The target is a quercetin dioxygenase-like cupin family protein from Williamsia.

Target sequence: MHIVRSSIDTAKGPKDWFTGDVYIDAVAAAPAPSRVSANLVHFMPGARTHWHRHALSQSVFVTEGVGLCQRRGGPVEVIRPGDRVLFEANEEHWHGAAPTRLMVHLAINEADDDNAAVEWLSPVTDDEYNQA

Starting nanobody, numbered sequentially along the chain: QVQLQESGGGSVQAGGSLKLSCAASGRTYSINAMGWFRQAPGQDREFVATIRINGGTKYADSVKGRFTISRDNAKNTGYLQMNSLKPEDTAVYYCAASIIDGGSSPGFYQYWGQGTQVTVSS

Predicted structure:
Amino acid sequence: MHIVRSSIDTAKGPKDWFTGDVYIDAVAAAPAPSRVSANLVHFMPGARTHWHRHALSQSVFVTEGVGLCQRRGGPVEVIRPGDRVLFEANEEHWHGAAPTRLMVHLAINEADDDNAAVEWLSPVTDDEYNQA
Amino acid sequence: QVQLQESGGGSVQAGGSLKLSCAASGRTYSINAMGWFRQAPGQDREFVATIRINGGTKYADSVKGRFTISRDNAKNTGYLQMNSLKPEDTAVYYCAASIIDGGSSPGFYQYWGQGTQVTVSS
């Protein structure tokens, strides 16, 4: 049993993956044979991921604020605290905060046998983002 | 806070091998990935390799098949085994640590070592 205290450092989300300001608190990362990681992701108003996909699914649980998400070819959906989103394997998607509200969510990711990282795609343009 | 200290740098002839070490101290329980970058004079830092706490690895194309990254989680130490060294591998090698994930961009890493020189002569 290992207790990780709440005084851990916060990471700034890299611009390679995010538009706008995003801050990340690590929640879980375990050595092999575990493949699960979890992060608490803080999106400032208007901030969002780039389009991306995982080899396996990603689960998102909203804890604060008002979020937006979209699968490729679908509508922009509003998500609120208590909502859960399952992004399916290889499903291109993005998620982030609404234009005037922050959003915080827990992200739970599963690595495949190759520890394939997320495949990051293009930024979500303002036109795509504002269709909500 | 996390502190990183590299060792194992030096001079070697082309075709030779070196093993770099990176010892982590401080809040080492927060390290999710350890990586290696290198910088030749007048150039930007170049990604070399990264290893996640779960053992997942990624390599730059220029070193794939020649370099091997590993880590000992009990000792909080990462390693870079460099085989079949070429003059173009000459650089300062930096160890880096990420508290979130390991990527090929410097921006994924919150902590950096001071660097160790690797020189490969022809």

All structures and binding outcomes here are computed predictions, not measurements.

Q: In the binder's CDR2, Asn54 grazes target residues including Ala30, Pro31, Arg35 and Asn115. Is p.Asn54Arg worth synthesizing for tighter binding?

A: No, it is predicted to bind far worse than the starting design, which remains the reference. No reliable pose emerges, perhaps because the long arginine is hard to accommodate here.

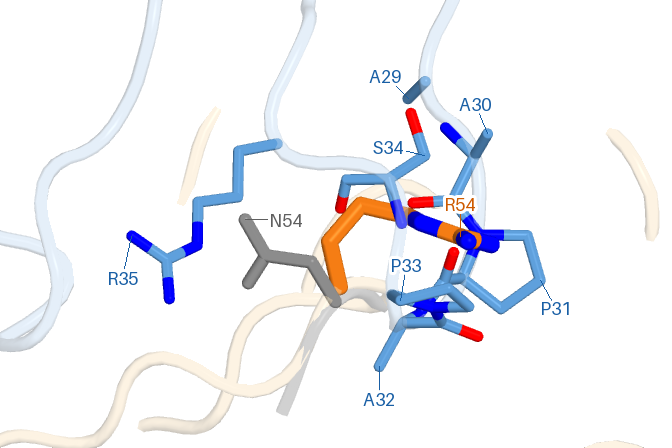
Binder p.Asn54Arg laid onto the reference pose, with the old side chain gray, the new one orange and target residues Ala29 to Arg35 blue. In every panel, a dashed line is a polar contact in that particular model; a bond that most other predictions lack is treated as absent in the text.

Q: Gly107 in the binder's CDR3 lightly brushes target Pro14. Does p.Gly107Arg help, hurt or make no difference?

A: It hurts predicted binding badly and is dropped. The nanobody cannot be placed with confidence, so crowding by the much larger side chain is only a guess.

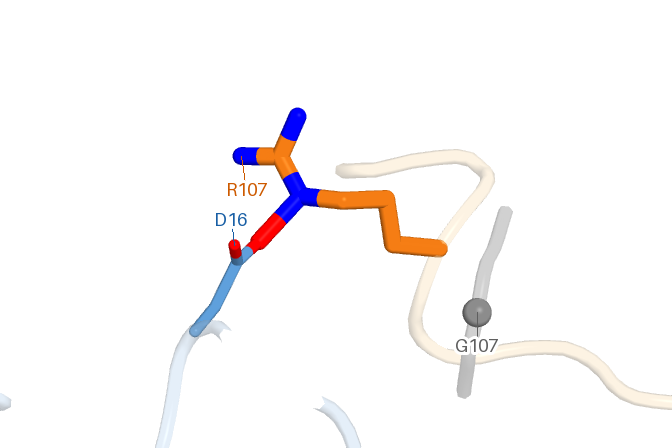
Binder p.Gly107Arg beside target Asp16.

Q: Binder Arg52, in CDR2, hydrogen-bonds to the backbone of target Asn115. How does p.Arg52Thr change binding?

A: It sharply erodes predicted binding, so Arg52 stays. The complex becomes uncertain, plausibly because threonine is too short to reach that backbone.

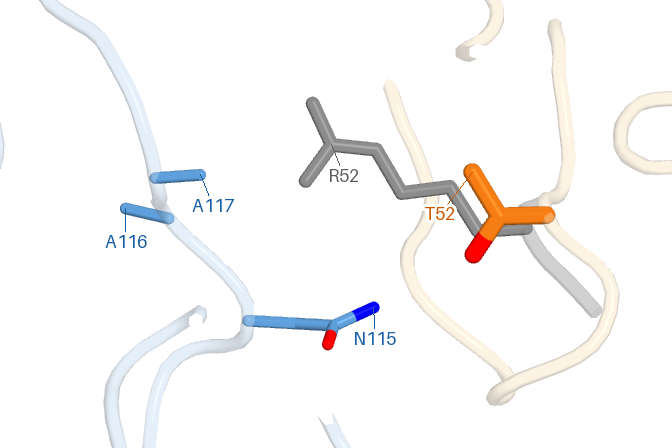
Binder p.Arg52Thr with target Asn115, Ala116 and Ala117.

Q: Also in CDR2, binder Ile53 rests against target Ala29 and Pro31, while binder Gly56 skims target Asn115. Is p.Ile53Val/p.Gly56Arg worth making?

A: No, expected binding is far worse, and neither substitution is kept. With no trustworthy pose, the cause could be lost nonpolar packing at 53, added bulk at 56, or both.

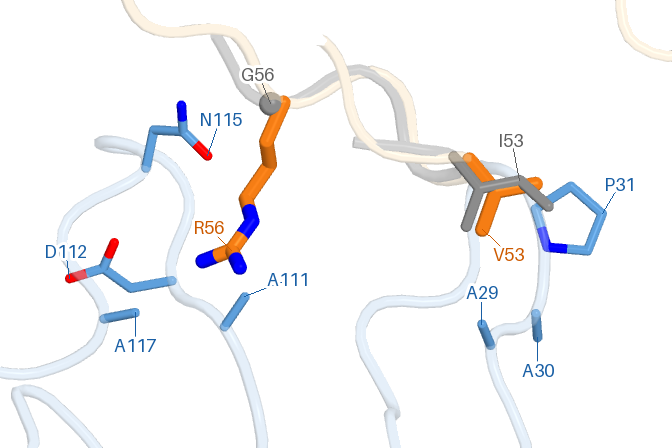
Binder p.Ile53Val/p.Gly56Arg with target residues including Ala29, Pro31 and Asn115.

Q: Binder Ser30, in CDR1, has no consistent target contact, and binder Gly107 just reaches target Pro14. How does p.Ser30Thr/p.Gly107Ser rate?

A: It helps predicted binding and becomes the reference. Thr30 now nestles against target Ile8, while Ser107 still only brushes Pro14. Threonine's extra methyl group may suit the nonpolar isoleucine, but the pair shares the credit.

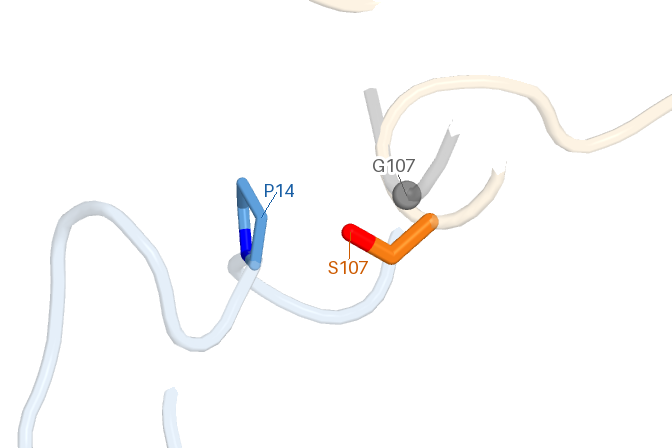
Binder p.Gly107Ser beside target Pro14.

Q: In this reference, binder Asn54 lies loosely against target residues including Ala30, Ser34 and Asn115. What does p.Asn54Arg do to binding here?

A: It weakens modelled binding and is set aside. The arginine lies against target Arg35, and bringing two positive charges together may cost more than the contact earns. Binder Arg27 also loses its hydrogen bond to the backbone of target Ser7.

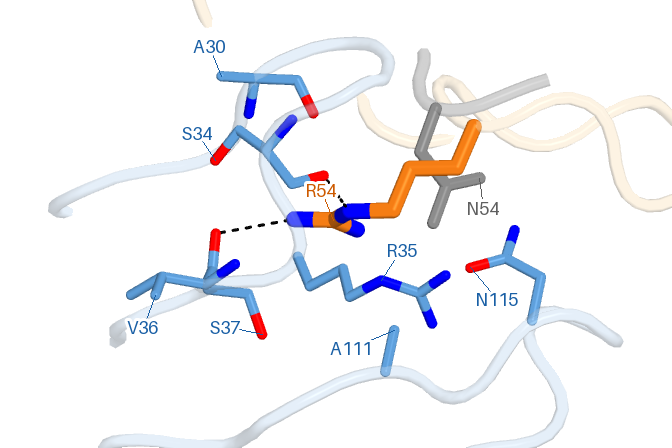
Binder p.Asn54Arg with target residues including Ser34, Arg35 and Asn115.

Q: Given the same light contacts of binder Asn54, is p.Asn54Asp worth synthesizing?

A: No, it is predicted to bind far worse, with no dependable pose, so Asn54 stays. Aspartate is nearly the same size but lacks the amide's hydrogen-bond donor. Since both charges fare poorly, this spot may prefer a neutral side chain.

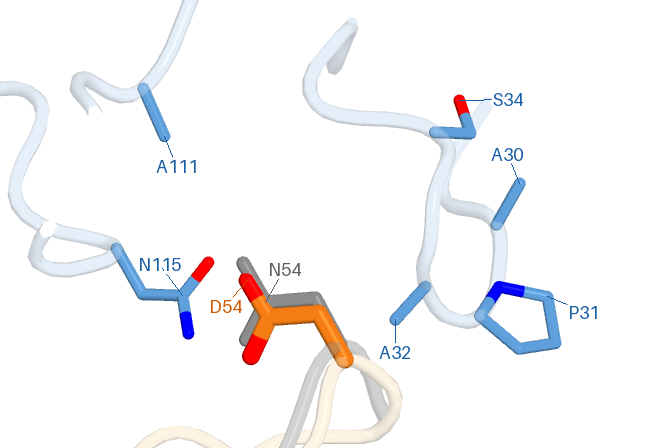
Binder p.Asn54Asp laid onto the reference pose, near target Ala30, Ser34 and Asn115.

Q: Binder Gly56 skims target Asn115, and Ile99 in CDR3 sits against target Asp9, Thr10 and Ala11. Is p.Gly56Arg/p.Ile99Leu helpful, harmful or neutral?

A: Very harmful in the prediction, and the reference stands. No convincing complex forms. Both variants containing Arg56 fare this way, which casts suspicion on it, but neither tests it alone, and leucine's different branching could also matter.

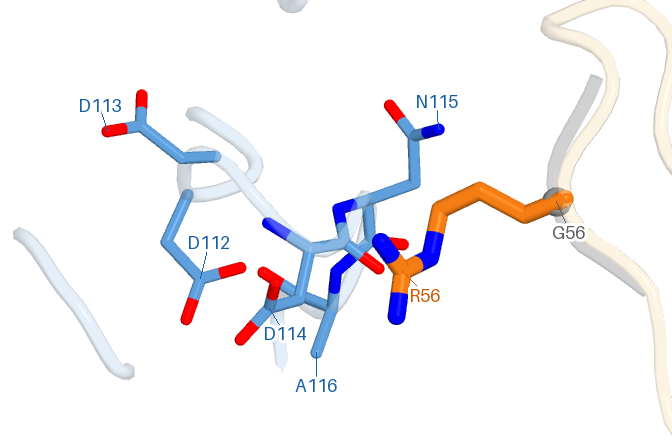
Binder p.Gly56Arg laid onto the reference pose, near target Asp112 to Ala116.

Q: Asn32 in the binder's CDR1 makes faint contact with target Ala29. How does p.Asn32Ile affect binding?

A: It erodes predicted binding and is not kept. Isoleucine does settle against Ala29, a reasonable nonpolar pairing, so the contacts do not explain the loss.

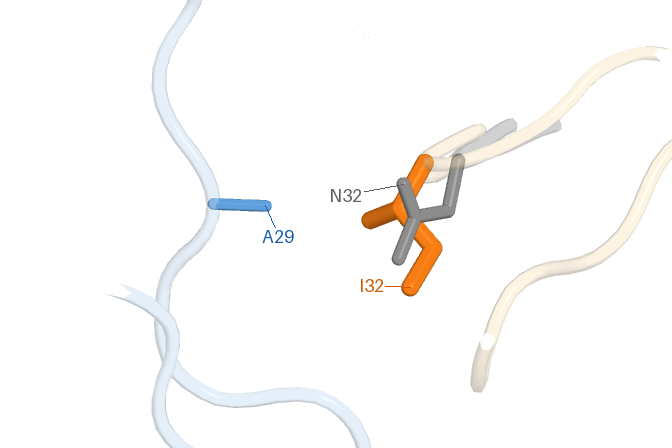
Binder p.Asn32Ile beside target Ala29.

Q: Phe108 in the binder's CDR3 leans on a target loop at Pro14, Asp16 and Trp17. Is p.Phe108His worth making for tighter binding?

A: Yes, likely worth it: predicted binding improves, and this becomes the reference. Histidine keeps that packing and adds hydrogen bonds to Asp16 and Trp17. A flat ring with polar nitrogens seems well matched to a loop that mixes nonpolar and polar groups.

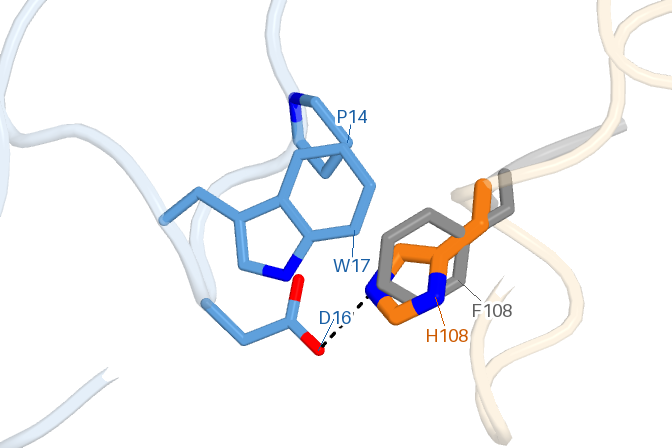
Binder p.Phe108His with target Pro14, Asp16 and Trp17.

Q: Binder Ser107 grazes target Pro14 and Asp16, beside the packing and hydrogen bonds of binder His108. How does p.Ser107Gly/p.His108Phe rate?

A: It hurts computed binding greatly, so Ser107 and His108 stay. Glycine brushes Pro14, and phenylalanine retains only the packing against target Trp17. Binder Asn54 also loses its packing with target Asn115.

New contacts from binder Tyr29 to target Ile8 and binder Ser105 to target Asp16 do not compensate. Losing histidine's hydrogen bonds probably matters, and glycine may also loosen the loop.

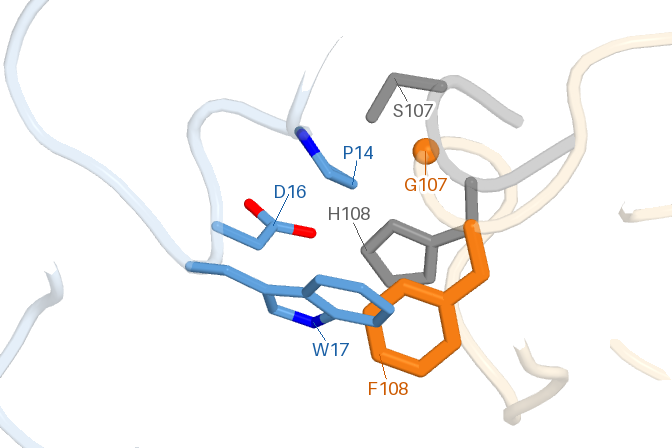
Binder p.Ser107Gly/p.His108Phe with target Pro14, Asp16 and Trp17.

Q: Thr28 in the binder's CDR1 has no stable partner on the target. What does p.Thr28Asn do to binding?

A: It boosts predicted binding, giving a new reference. Asn28 lies against target Val4 and Arg5, and hydrogen-bonds to target Ser7 and the Arg5 backbone. Its amide can both donate and accept hydrogen bonds, which likely suits this stretch. That appears to outweigh binder Arg27 losing contacts with Ser7 and binder Tyr29 easing off Val4.

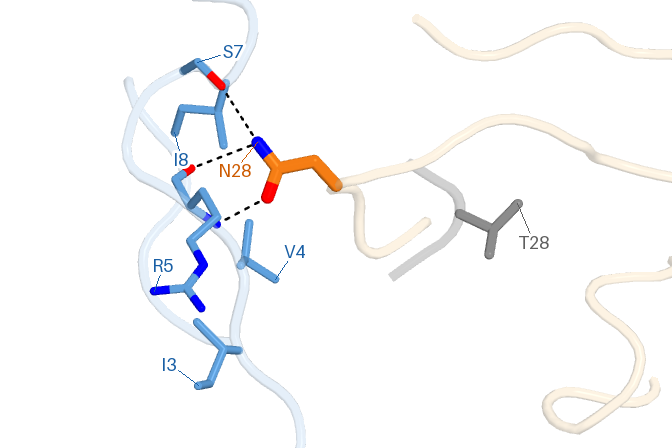
Binder p.Thr28Asn, with the old binder laid onto the new pose, near target Val4, Arg5 and Ser7.

Q: Binder Asn28 holds target Val4, Arg5 and Ser7, while Tyr111 in CDR3 hydrogen-bonds to target Asp9. Is p.Asn28Ile/p.Tyr111Glu worth synthesizing?

A: No, it is expected to bind far worse and is discarded. Ile28 finds no lasting contact, Glu111 puts a negative charge near Asp9, and binder Ile99 stops packing against that aspartate. Lost hydrogen bonds and charge repulsion may both contribute.

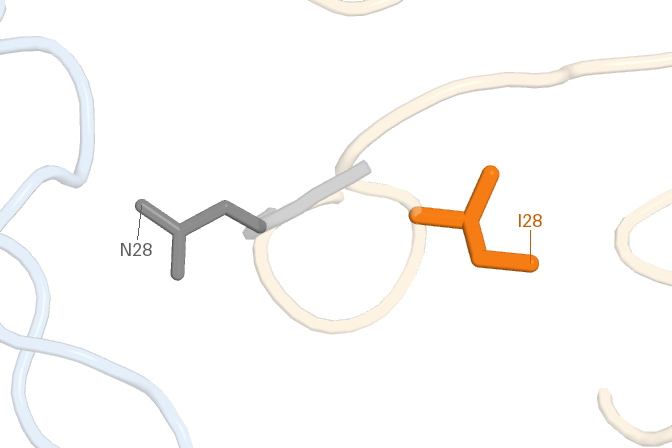
Binder p.Asn28Ile, with the old binder laid onto the new pose and no target residue close enough to draw.

Q: Binder Ile99 rests on target Asp9 and Ala11. Does p.Ile99Tyr help, hurt or change nothing?

A: It hurts modelled binding, so Ile99 stays. Tyrosine keeps that packing, reaches target Ala26 and hydrogen-bonds to the target backbone from Asp9 to Ala11. However, binder Asn28 loses its hold on target Val4 and Arg5, even as binder Tyr29 regains Val4. The larger ring may shift the nanobody at a cost to CDR1.

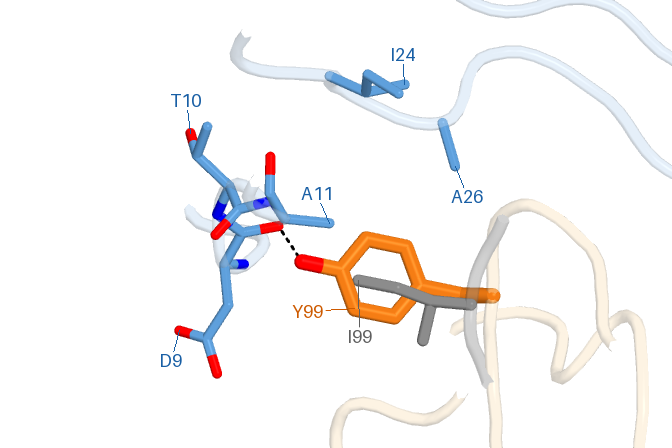
Binder p.Ile99Tyr with target Asp9, Thr10, Ala11, Ile24 and Ala26.

Q: Gly55 in the binder's CDR2 just reaches target Asn115. How does p.Gly55Asn change binding?

A: It leaves predicted binding about as is, and the reference is unchanged. Asparagine merely grazes target Ala32, apparently too lightly to matter.

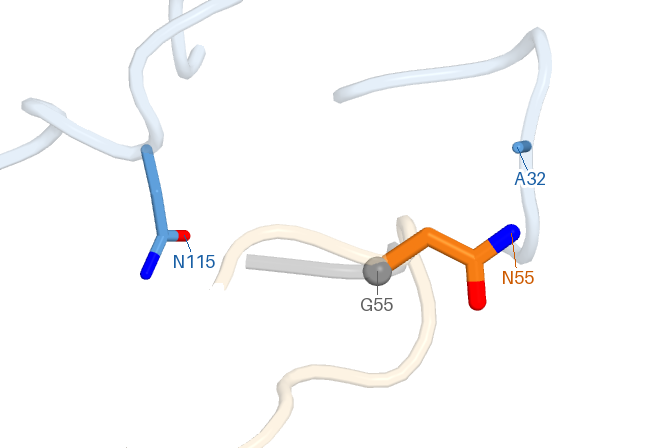
Binder p.Gly55Asn with target Ala32 and Asn115.

Q: Binder Tyr29, in CDR1, brushes target His2 and Val4, and Ser105 in CDR3 skims target Asp16. Is p.Tyr29Arg/p.Ser105Asp worth making?

A: No, predicted binding is worse, and both are dropped. Arg29 has no regular partner, and Asp105 sits near Asp16, where repulsion is likely. Binder Asn28 loses its packing with target Val4 and its bond to the Arg5 backbone. Gains from binder Arg52 to target Asn115, and from binder Ile100 to target Pro14 and Trp17, fall short. Either substitution could be responsible.

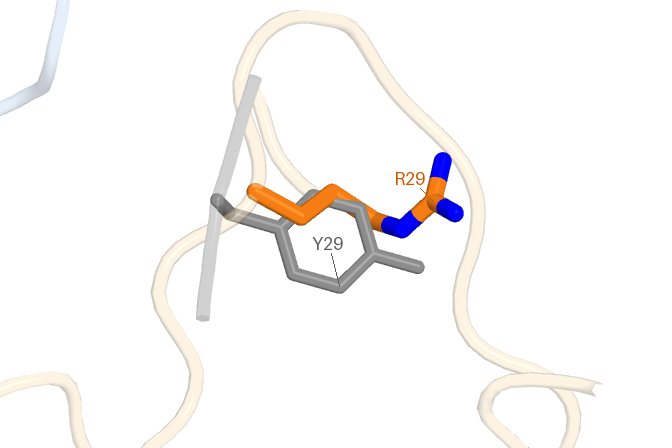
Binder p.Tyr29Arg, with no target residue near enough to show.

Q: Binder Tyr111 hydrogen-bonds to target Asp9. How does p.Tyr111His rate?

A: It hurts predicted binding, so Tyr111 remains. Histidine makes only glancing contact with Asp9, probably because it cannot reach as far as tyrosine's hydroxyl.

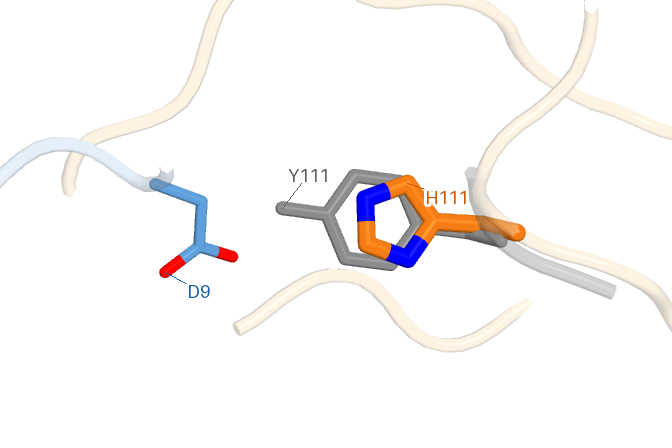
Binder p.Tyr111His beside target Asp9.

Q: Binder Ser107 lightly touches target Pro14 and Asp16. What does p.Ser107Asn do to binding?

A: Computed binding looks unchanged, and Ser107 is retained. Asparagine makes the same faint contacts, suggesting that either small polar residue fits.

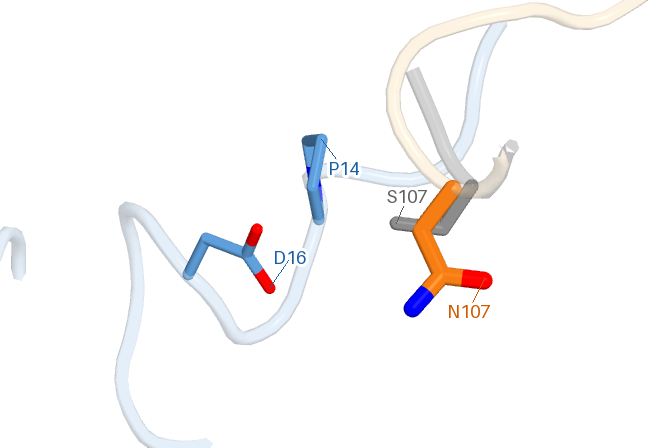
Binder p.Ser107Asn with target Pro14 and Asp16.

The best design overall carries p.Thr28Asn/p.Ser30Thr/p.Gly107Ser/p.Phe108His. It has a confidently modelled interface and is predicted to bind far better than the starting nanobody.

Final sequence: QVQLQESGGGSVQAGGSLKLSCAASGRNYTINAMGWFRQAPGQDREFVATIRINGGTKYADSVKGRFTISRDNAKNTGYLQMNSLKPEDTAVYYCAASIIDGGSSPSHYQYWGQGTQVTVSS

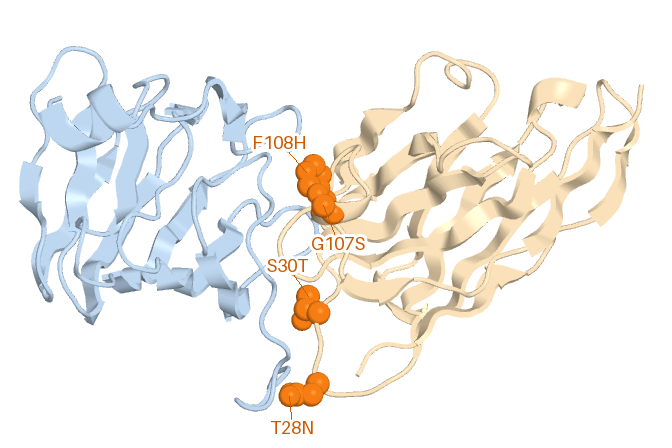
The final complex, with the target pale blue, the binder pale orange and side chains that differ from the start as orange spheres.

Along the target's N-terminal stretch, the predictions favor neutral hydrogen-bonding side chains with suitable reach: binder Asn28 for target Arg5 and Ser7, and binder Tyr111 for target Asp9. Binder Ile99 and Ile100 supply nonpolar packing around target Ala11. At the target loop from Pro14 to Trp17, they favor a ring that both packs and hydrogen-bonds, as binder His108 does. Binder Thr30 and Ser107 are favored as a pair.

In CDR2, the predictions support keeping the long Arg52 and neutral Asn54 and, less certainly, Ile53 against target Ala29 to Pro31 and glycine at 56. They disfavor charge at binder position 54, arginine at 107, isoleucine at 32 and tyrosine at 99. Acidic side chains facing target Asp9 or Asp16 also look best avoided, though these appear only in paired substitutions.